Designing a minibinder against an Hsp90 ATPase activator homologue

The target is Activator of Hsp90 ATPase homologue 1/2-like C-terminal domain-containing protein.

Target sequence: MSEPIVITRTFAASRERVFDAWTSPADFSTWFGTAAVDVPLDTLRMDVRVGGAWSAVMRLPDGGSIDWAGEYVELDRPSRIAMTMTDRPDQPAGEPLTVDLEEVAGGATRMTMTQRAGEFTPEQREMTMQGWGAFLDVMEGLVAPDGAGVGR

Starting binder: MTREEKIELVKELIAELDEEFKEAVEDYRGMPASYGGREGFPFYPTVEAYYEKKKTLEKILSDLEN

All structures and outcomes here are computed predictions, with no measured affinities behind them.

1. The first step changes binder Phe21 to His and Tyr51 to Trp. Phe21, in helix 1, rests on target Asp62, while Tyr51, in helix 2, covers target Ala35, Ala36 and Pro61. The predicted effect is strongly negative. No reliable binding pose emerges, so contacts cannot tell us which substitution is responsible.

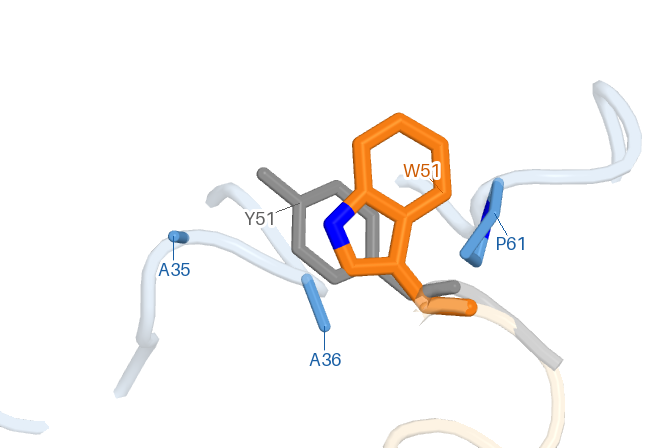
Tyr51 to Trp beside target Ala35, Ala36 and Pro61, with the old side chain gray, the new one orange and target residues blue. Each close-up shows one of several predicted models, with close polar atoms joined by dashes; the text follows the consensus of the predictions, so the two can differ.

2. With the starting design still the parent, helix 2 takes Glu39 to Asp and Glu48 to His. Glu39 grazes target Met85, Gly94 and Gln115, and Glu48 grazes target Ala36. The pair has a large negative predicted effect. His48 stays peripheral, but Asp39 lies near target Asp87, which suggests charge repulsion.

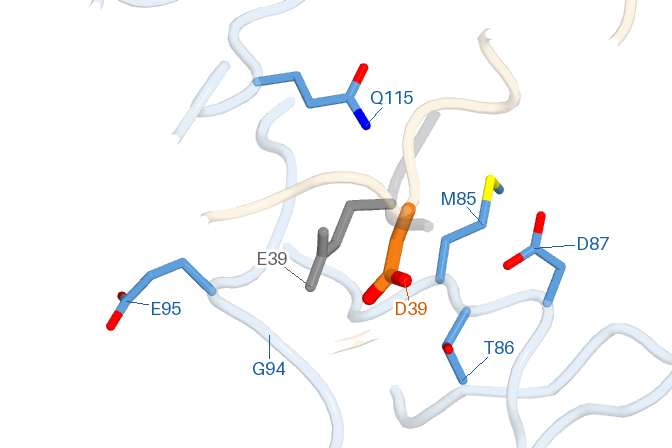
Glu39 to Asp, with target Met85, Asp87 and Gln115.

3. Binder Glu39 goes to Ile, and Tyr50, which lies against target Pro61 and Asp62, goes to Arg. The predicted effect is negative. Ile39 contacts target Met85, Leu97 and Gln115, but Arg50 finds no stable partner. Losing the ring may outweigh the new hydrophobic packing.

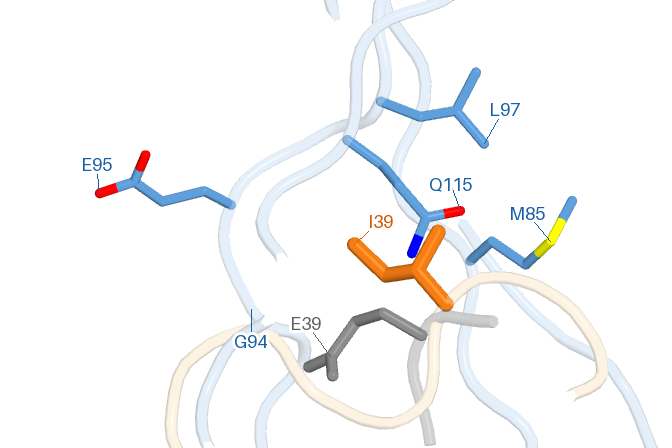
Glu39 to Ile, with target Met85, Leu97 and Gln115.

4. This step pairs Tyr44 to Trp with Tyr50 to Met in helix 2. Tyr44 hydrogen-bonds to target Thr34 and nestles against target Val37, Gly131, Ala134 and Phe135. The prediction is sharply negative. Met50 keeps the old partners, whereas Trp44 loses the hydrogen bond and the Ala134 contact, perhaps because its larger ring fits poorly.

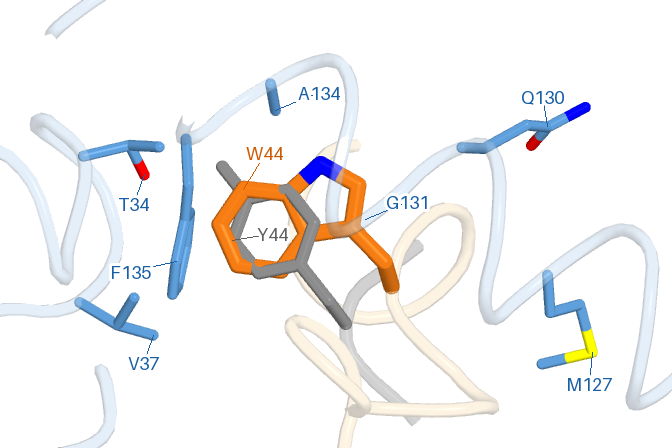
Tyr44 to Trp, with target Thr34, Val37, Ala134 and Phe135.

5. Binder Arg38, a loop residue brushing target Met85, Thr86 and Asp87, becomes Thr, and the loosely engaged Glu39 becomes Ala. The predicted effect is positive, and this variant becomes the parent. Thr38 touches target Leu97 and hydrogen-bonds to the backbone of target Glu95, while Ala39 sits against target Trp68 and Met85. Backbone hydrogen bonds also join binder Ala39 to target Met85 and binder Gly37 to target Gly94. Together, the shorter side chains probably let the backbones approach.

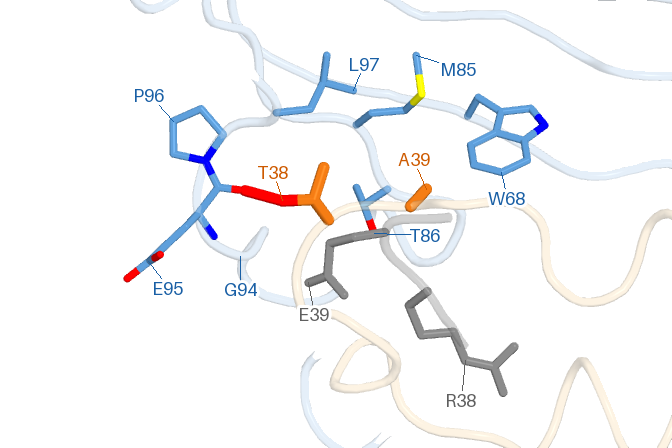
Arg38 to Thr and Glu39 to Ala, with target Trp68, Met85, Glu95 and Leu97.

6. Next come binder Tyr50 to Leu and Tyr51 to Leu, replacing the rings that share target Pro61. The predicted effect is strongly negative. The binder cannot be placed with confidence. Aromatic faces stack well on proline, and leucine may be a poor stand-in despite being hydrophobic.

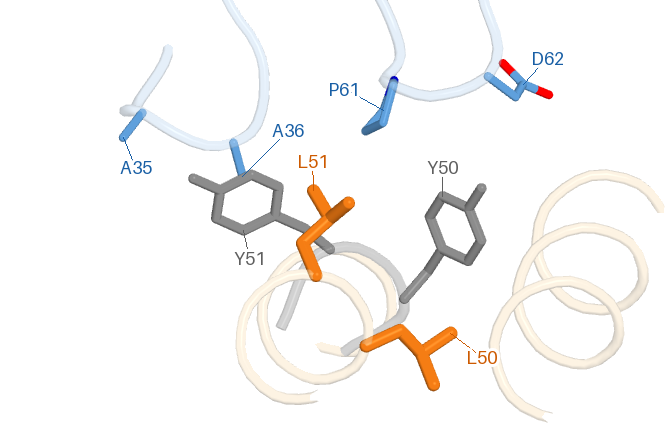
Tyr50 to Leu and Tyr51 to Leu, with target Ala35, Ala36, Pro61 and Asp62.

7. Helix 1 takes Phe21 to Asp and Arg29 to Tyr. Phe21 contacts target Asp62, and Arg29 hydrogen-bonds to the backbone of target Ser65. A large negative effect is predicted. With no trustworthy pose, repulsion between the aspartates and loss of the arginine's bond are only plausible guesses.

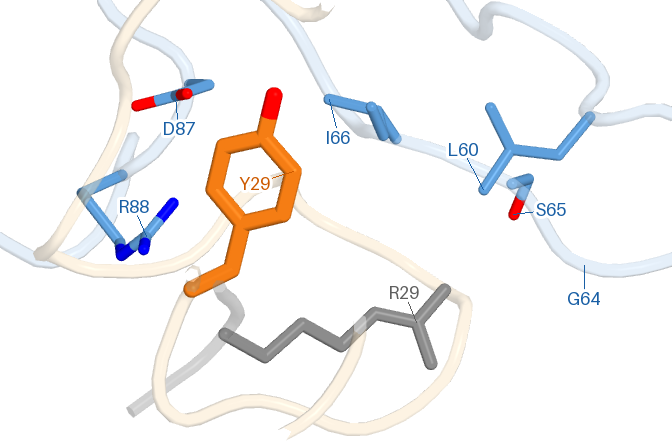
Arg29 to Tyr, laid onto the parent's pose, with target Ser65, Ile66 and Arg88.

8. Binder Tyr50 goes to Trp and Tyr51 to Thr, over the target loops carrying Ala35 and Pro61. The predicted effect is markedly negative. Trp50 retains target Pro61 and Asp62, but Thr51 hardly reaches the surface, and binder Phe41 shifts away from target Met58 and Ile66. Threonine is probably too short to bridge the loops.

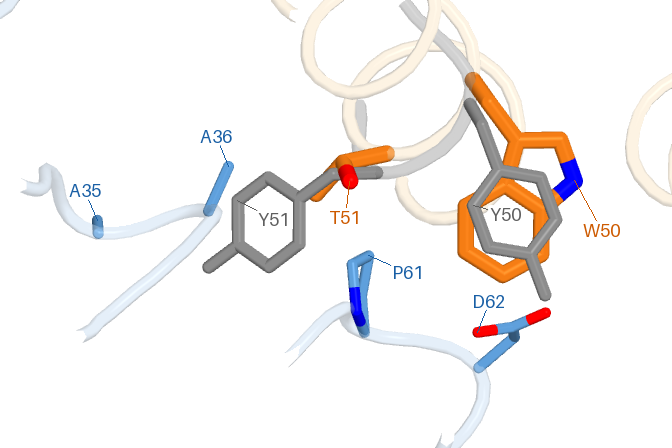
Tyr50 to Trp and Tyr51 to Thr, with target Ala35, Ala36, Pro61 and Asp62.

9. The binder substitutions are Phe21 to Arg, beside target Asp62, and Ala39 to Val, against target Trp68 and Met85. The prediction comes out strongly negative. No dependable pose is available to explain it. Branched valine might crowd the close backbone approach, or the missing ring at 21 might matter more.

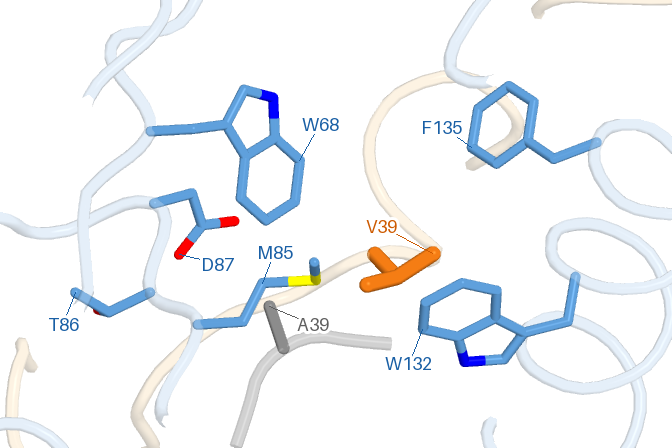
Ala39 to Val, laid onto the parent's pose, with target Trp68 and Met85.

10. In helix 1, Phe21 goes to Tyr and Val25 to Tyr. Both old residues meet target Asp62, the valine only faintly. The predicted effect is roughly neutral, so the parent stays. Tyr21 keeps its contact, and Tyr25 reaches target Leu60 and bonds to the backbone of target Ser65. Binder Val47 and Arg29 lose those same interactions, so the gains likely amount to a trade.

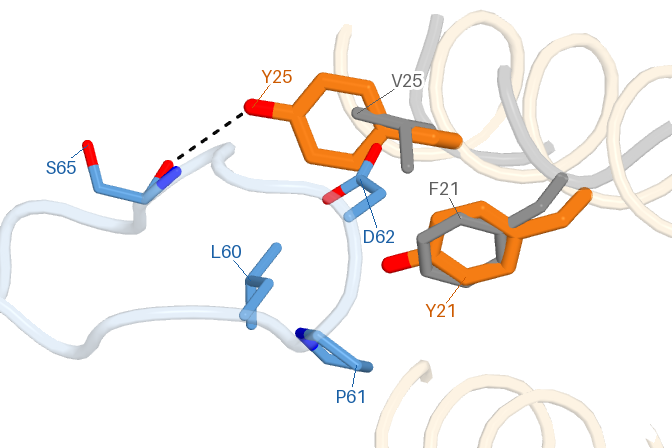
Phe21 to Tyr and Val25 to Tyr, with target Leu60, Asp62 and Ser65.

11. Helix 2 takes Phe41 to Pro and Tyr44 to Phe. Phe41 fills a target pocket of Met58, Ile66, Trp68 and Phe135, and Tyr44 bonds to target Thr34. Little change is predicted, and neither substitution is kept. Phe44 takes over the pocket while Pro41 meets target Thr128 and Trp132. One ring apparently compensates for the other.

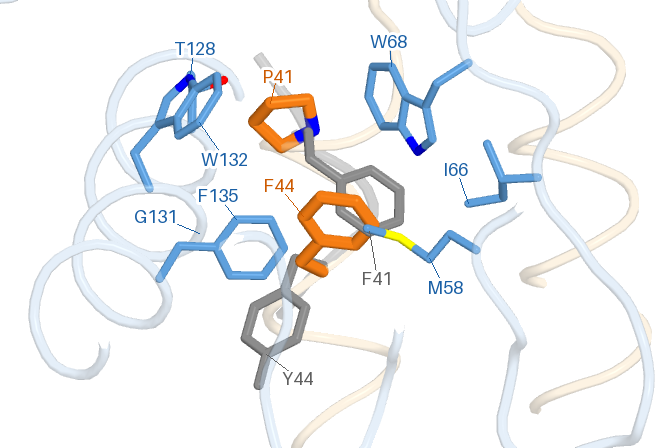
Phe41 to Pro and Tyr44 to Phe, with target Met58, Ile66, Trp68, Trp132 and Phe135.

12. In the binder loop, Ala33 becomes Gly and Ser34 becomes Thr. Ala33 touches target Arg88 and bonds through its backbone to target Gln91, while Ser34 skims target Gly118 and Glu119. The predicted effect is neutral, leaving the parent in place. Binder Thr34 gains target Phe120, possibly offsetting looser contact at Gly33 and lost hydrogen bonds to target Gly94 and Glu95.

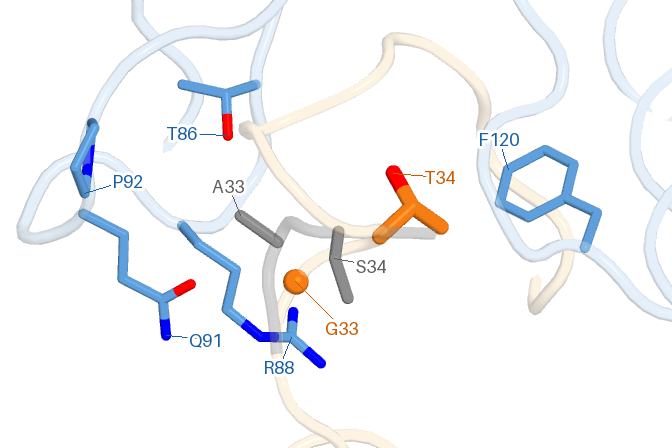
Ala33 to Gly and Ser34 to Thr, with target Arg88, Gln91 and Phe120.

13. Helix 2 takes Pro42 to Glu and Pro45 to Ala. Pro42 leans on target Phe120, and Pro45 on target Met127 and Gln130. The prediction is essentially unchanged, and the parent stays. Glu42 meets target Gln124 and Met127, Ala45 makes little contact, and binder Tyr28 gains a bond to target Arg88. Three hydrogen bonds from binder residues 37 to 39 disappear, so gains and losses may cancel.

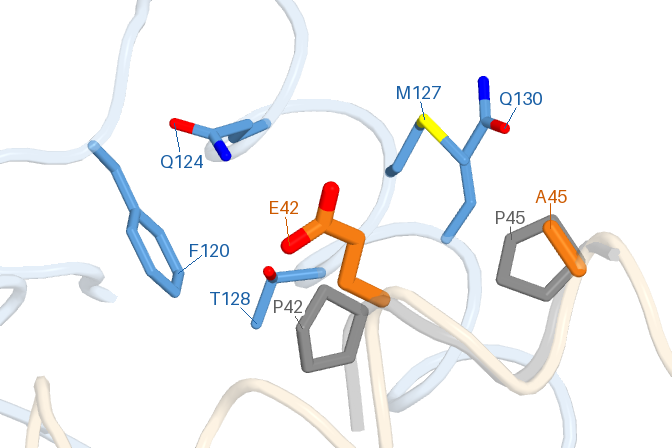
Pro42 to Glu and Pro45 to Ala, with target Phe120, Gln124, Met127 and Gln130.

14. Binder Tyr28 goes to Glu and Val47 to Ile. Tyr28, in helix 1, lies on target Ile66 and hydrogen-bonds to target Asp87 and Arg88. Val47 touches target Leu60 and Pro61. Here the predicted effect is negative. Ile47 still packs, against target Val37 and Pro61, but Glu28 loses the tyrosine's partners, and binder Met31 and Ala33 release target Arg88. A carboxylate is probably unwelcome beside Asp87.

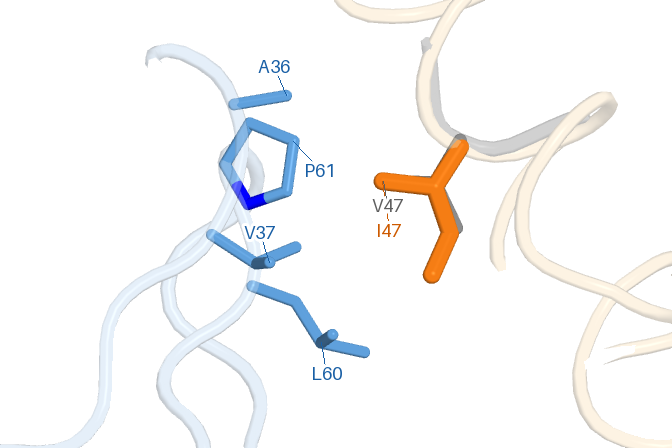
Val47 to Ile, with target Val37, Leu60 and Pro61.

15. This step combines binder Gly37 to Tyr with Tyr51 to Ile. Gly37 bonds backbone to backbone with target Gly94, and Tyr51 spans target Ala35, Ala36 and Pro61. The predicted effect is heavily negative. Tyr37 reaches target Glu95 and Arg116, but the backbone bonds to target Gly94 and Met85 vanish, and Ile51 misses Ala35. Those bonds also go in neutral steps, so losing Tyr51 seems the likelier cause.

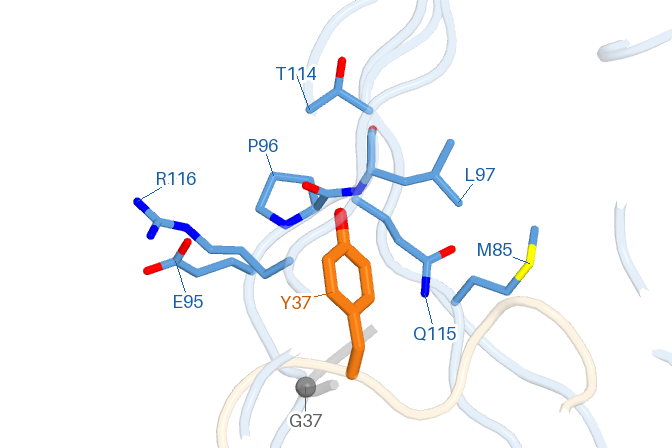
Gly37 to Tyr, with target Glu95 and Arg116.

16. Binder Tyr35, a loop residue on target Phe120, goes to Leu, and Gly40 in helix 2 goes to Phe. The glycine only brushes target Trp68, Gln115, Thr128 and Trp132. A positive effect is predicted, and both substitutions are kept. Leu35 retains Phe120. Phe40 enters the target pocket of Met58, Ile66, Trp68 and Phe135, its backbone bonding to target Asp87, while binder Phe41 moves toward target Phe32 and Met85. Burying two rings probably outweighs losing the hydrogen bonds from step 5, though Leu35 may contribute too.

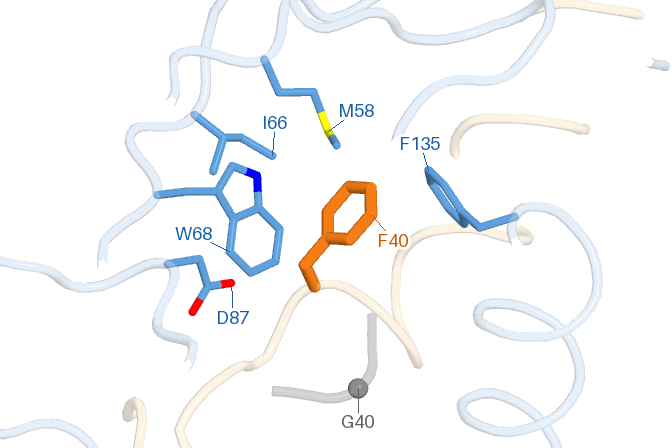
Gly40 to Phe, with the old binder laid onto the new pose, among target Met58, Ile66, Trp68, Asp87 and Phe135.

The best design carries Tyr35 to Leu, Arg38 to Thr, Glu39 to Ala and Gly40 to Phe. Relative to the start, the predicted effect is strongly positive, and the interface is modelled with confidence.

Final binder: MTREEKIELVKELIAELDEEFKEAVEDYRGMPASLGGTAFFPFYPTVEAYYEKKKTLEKILSDLEN

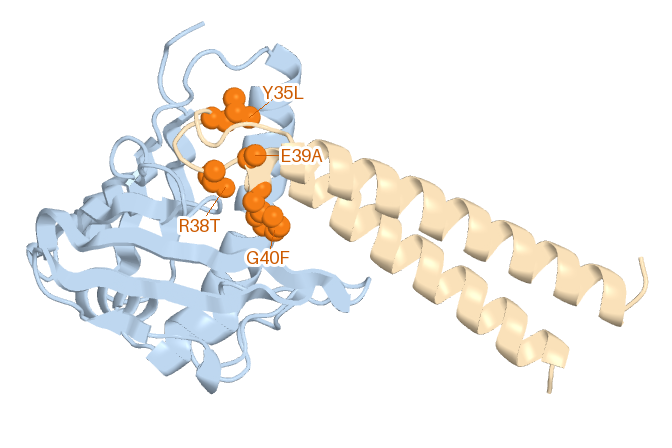
The final complex, with the target pale blue, the binder pale orange and side chains that differ from the start as orange spheres.

Since every step pairs two substitutions, preferences at single positions remain inferences. The predictions favor an aromatic core, with binder Phe40 and Phe41 filling the hydrophobic cavity around target Trp68 and Phe135. Leading into it, they favor small, uncharged residues at binder positions 38 and 39, and a hydrophobic side chain at 35 against target Phe120.

Around that core, they favor keeping binder Tyr28 against target Asp87 and Arg88, binder Tyr44 by target Thr34, and the rings of binder Phe21, Tyr50 and Tyr51 over the target's Pro61 and Ala35 loops. Binder positions 33, 34, 42 and 45 appear more tolerant. The predictions argue against acids near target Asp87, branched hydrophobic residues at binder position 39, tryptophan at 44, 50 or 51, and trading the outer rings for aliphatic or charged side chains.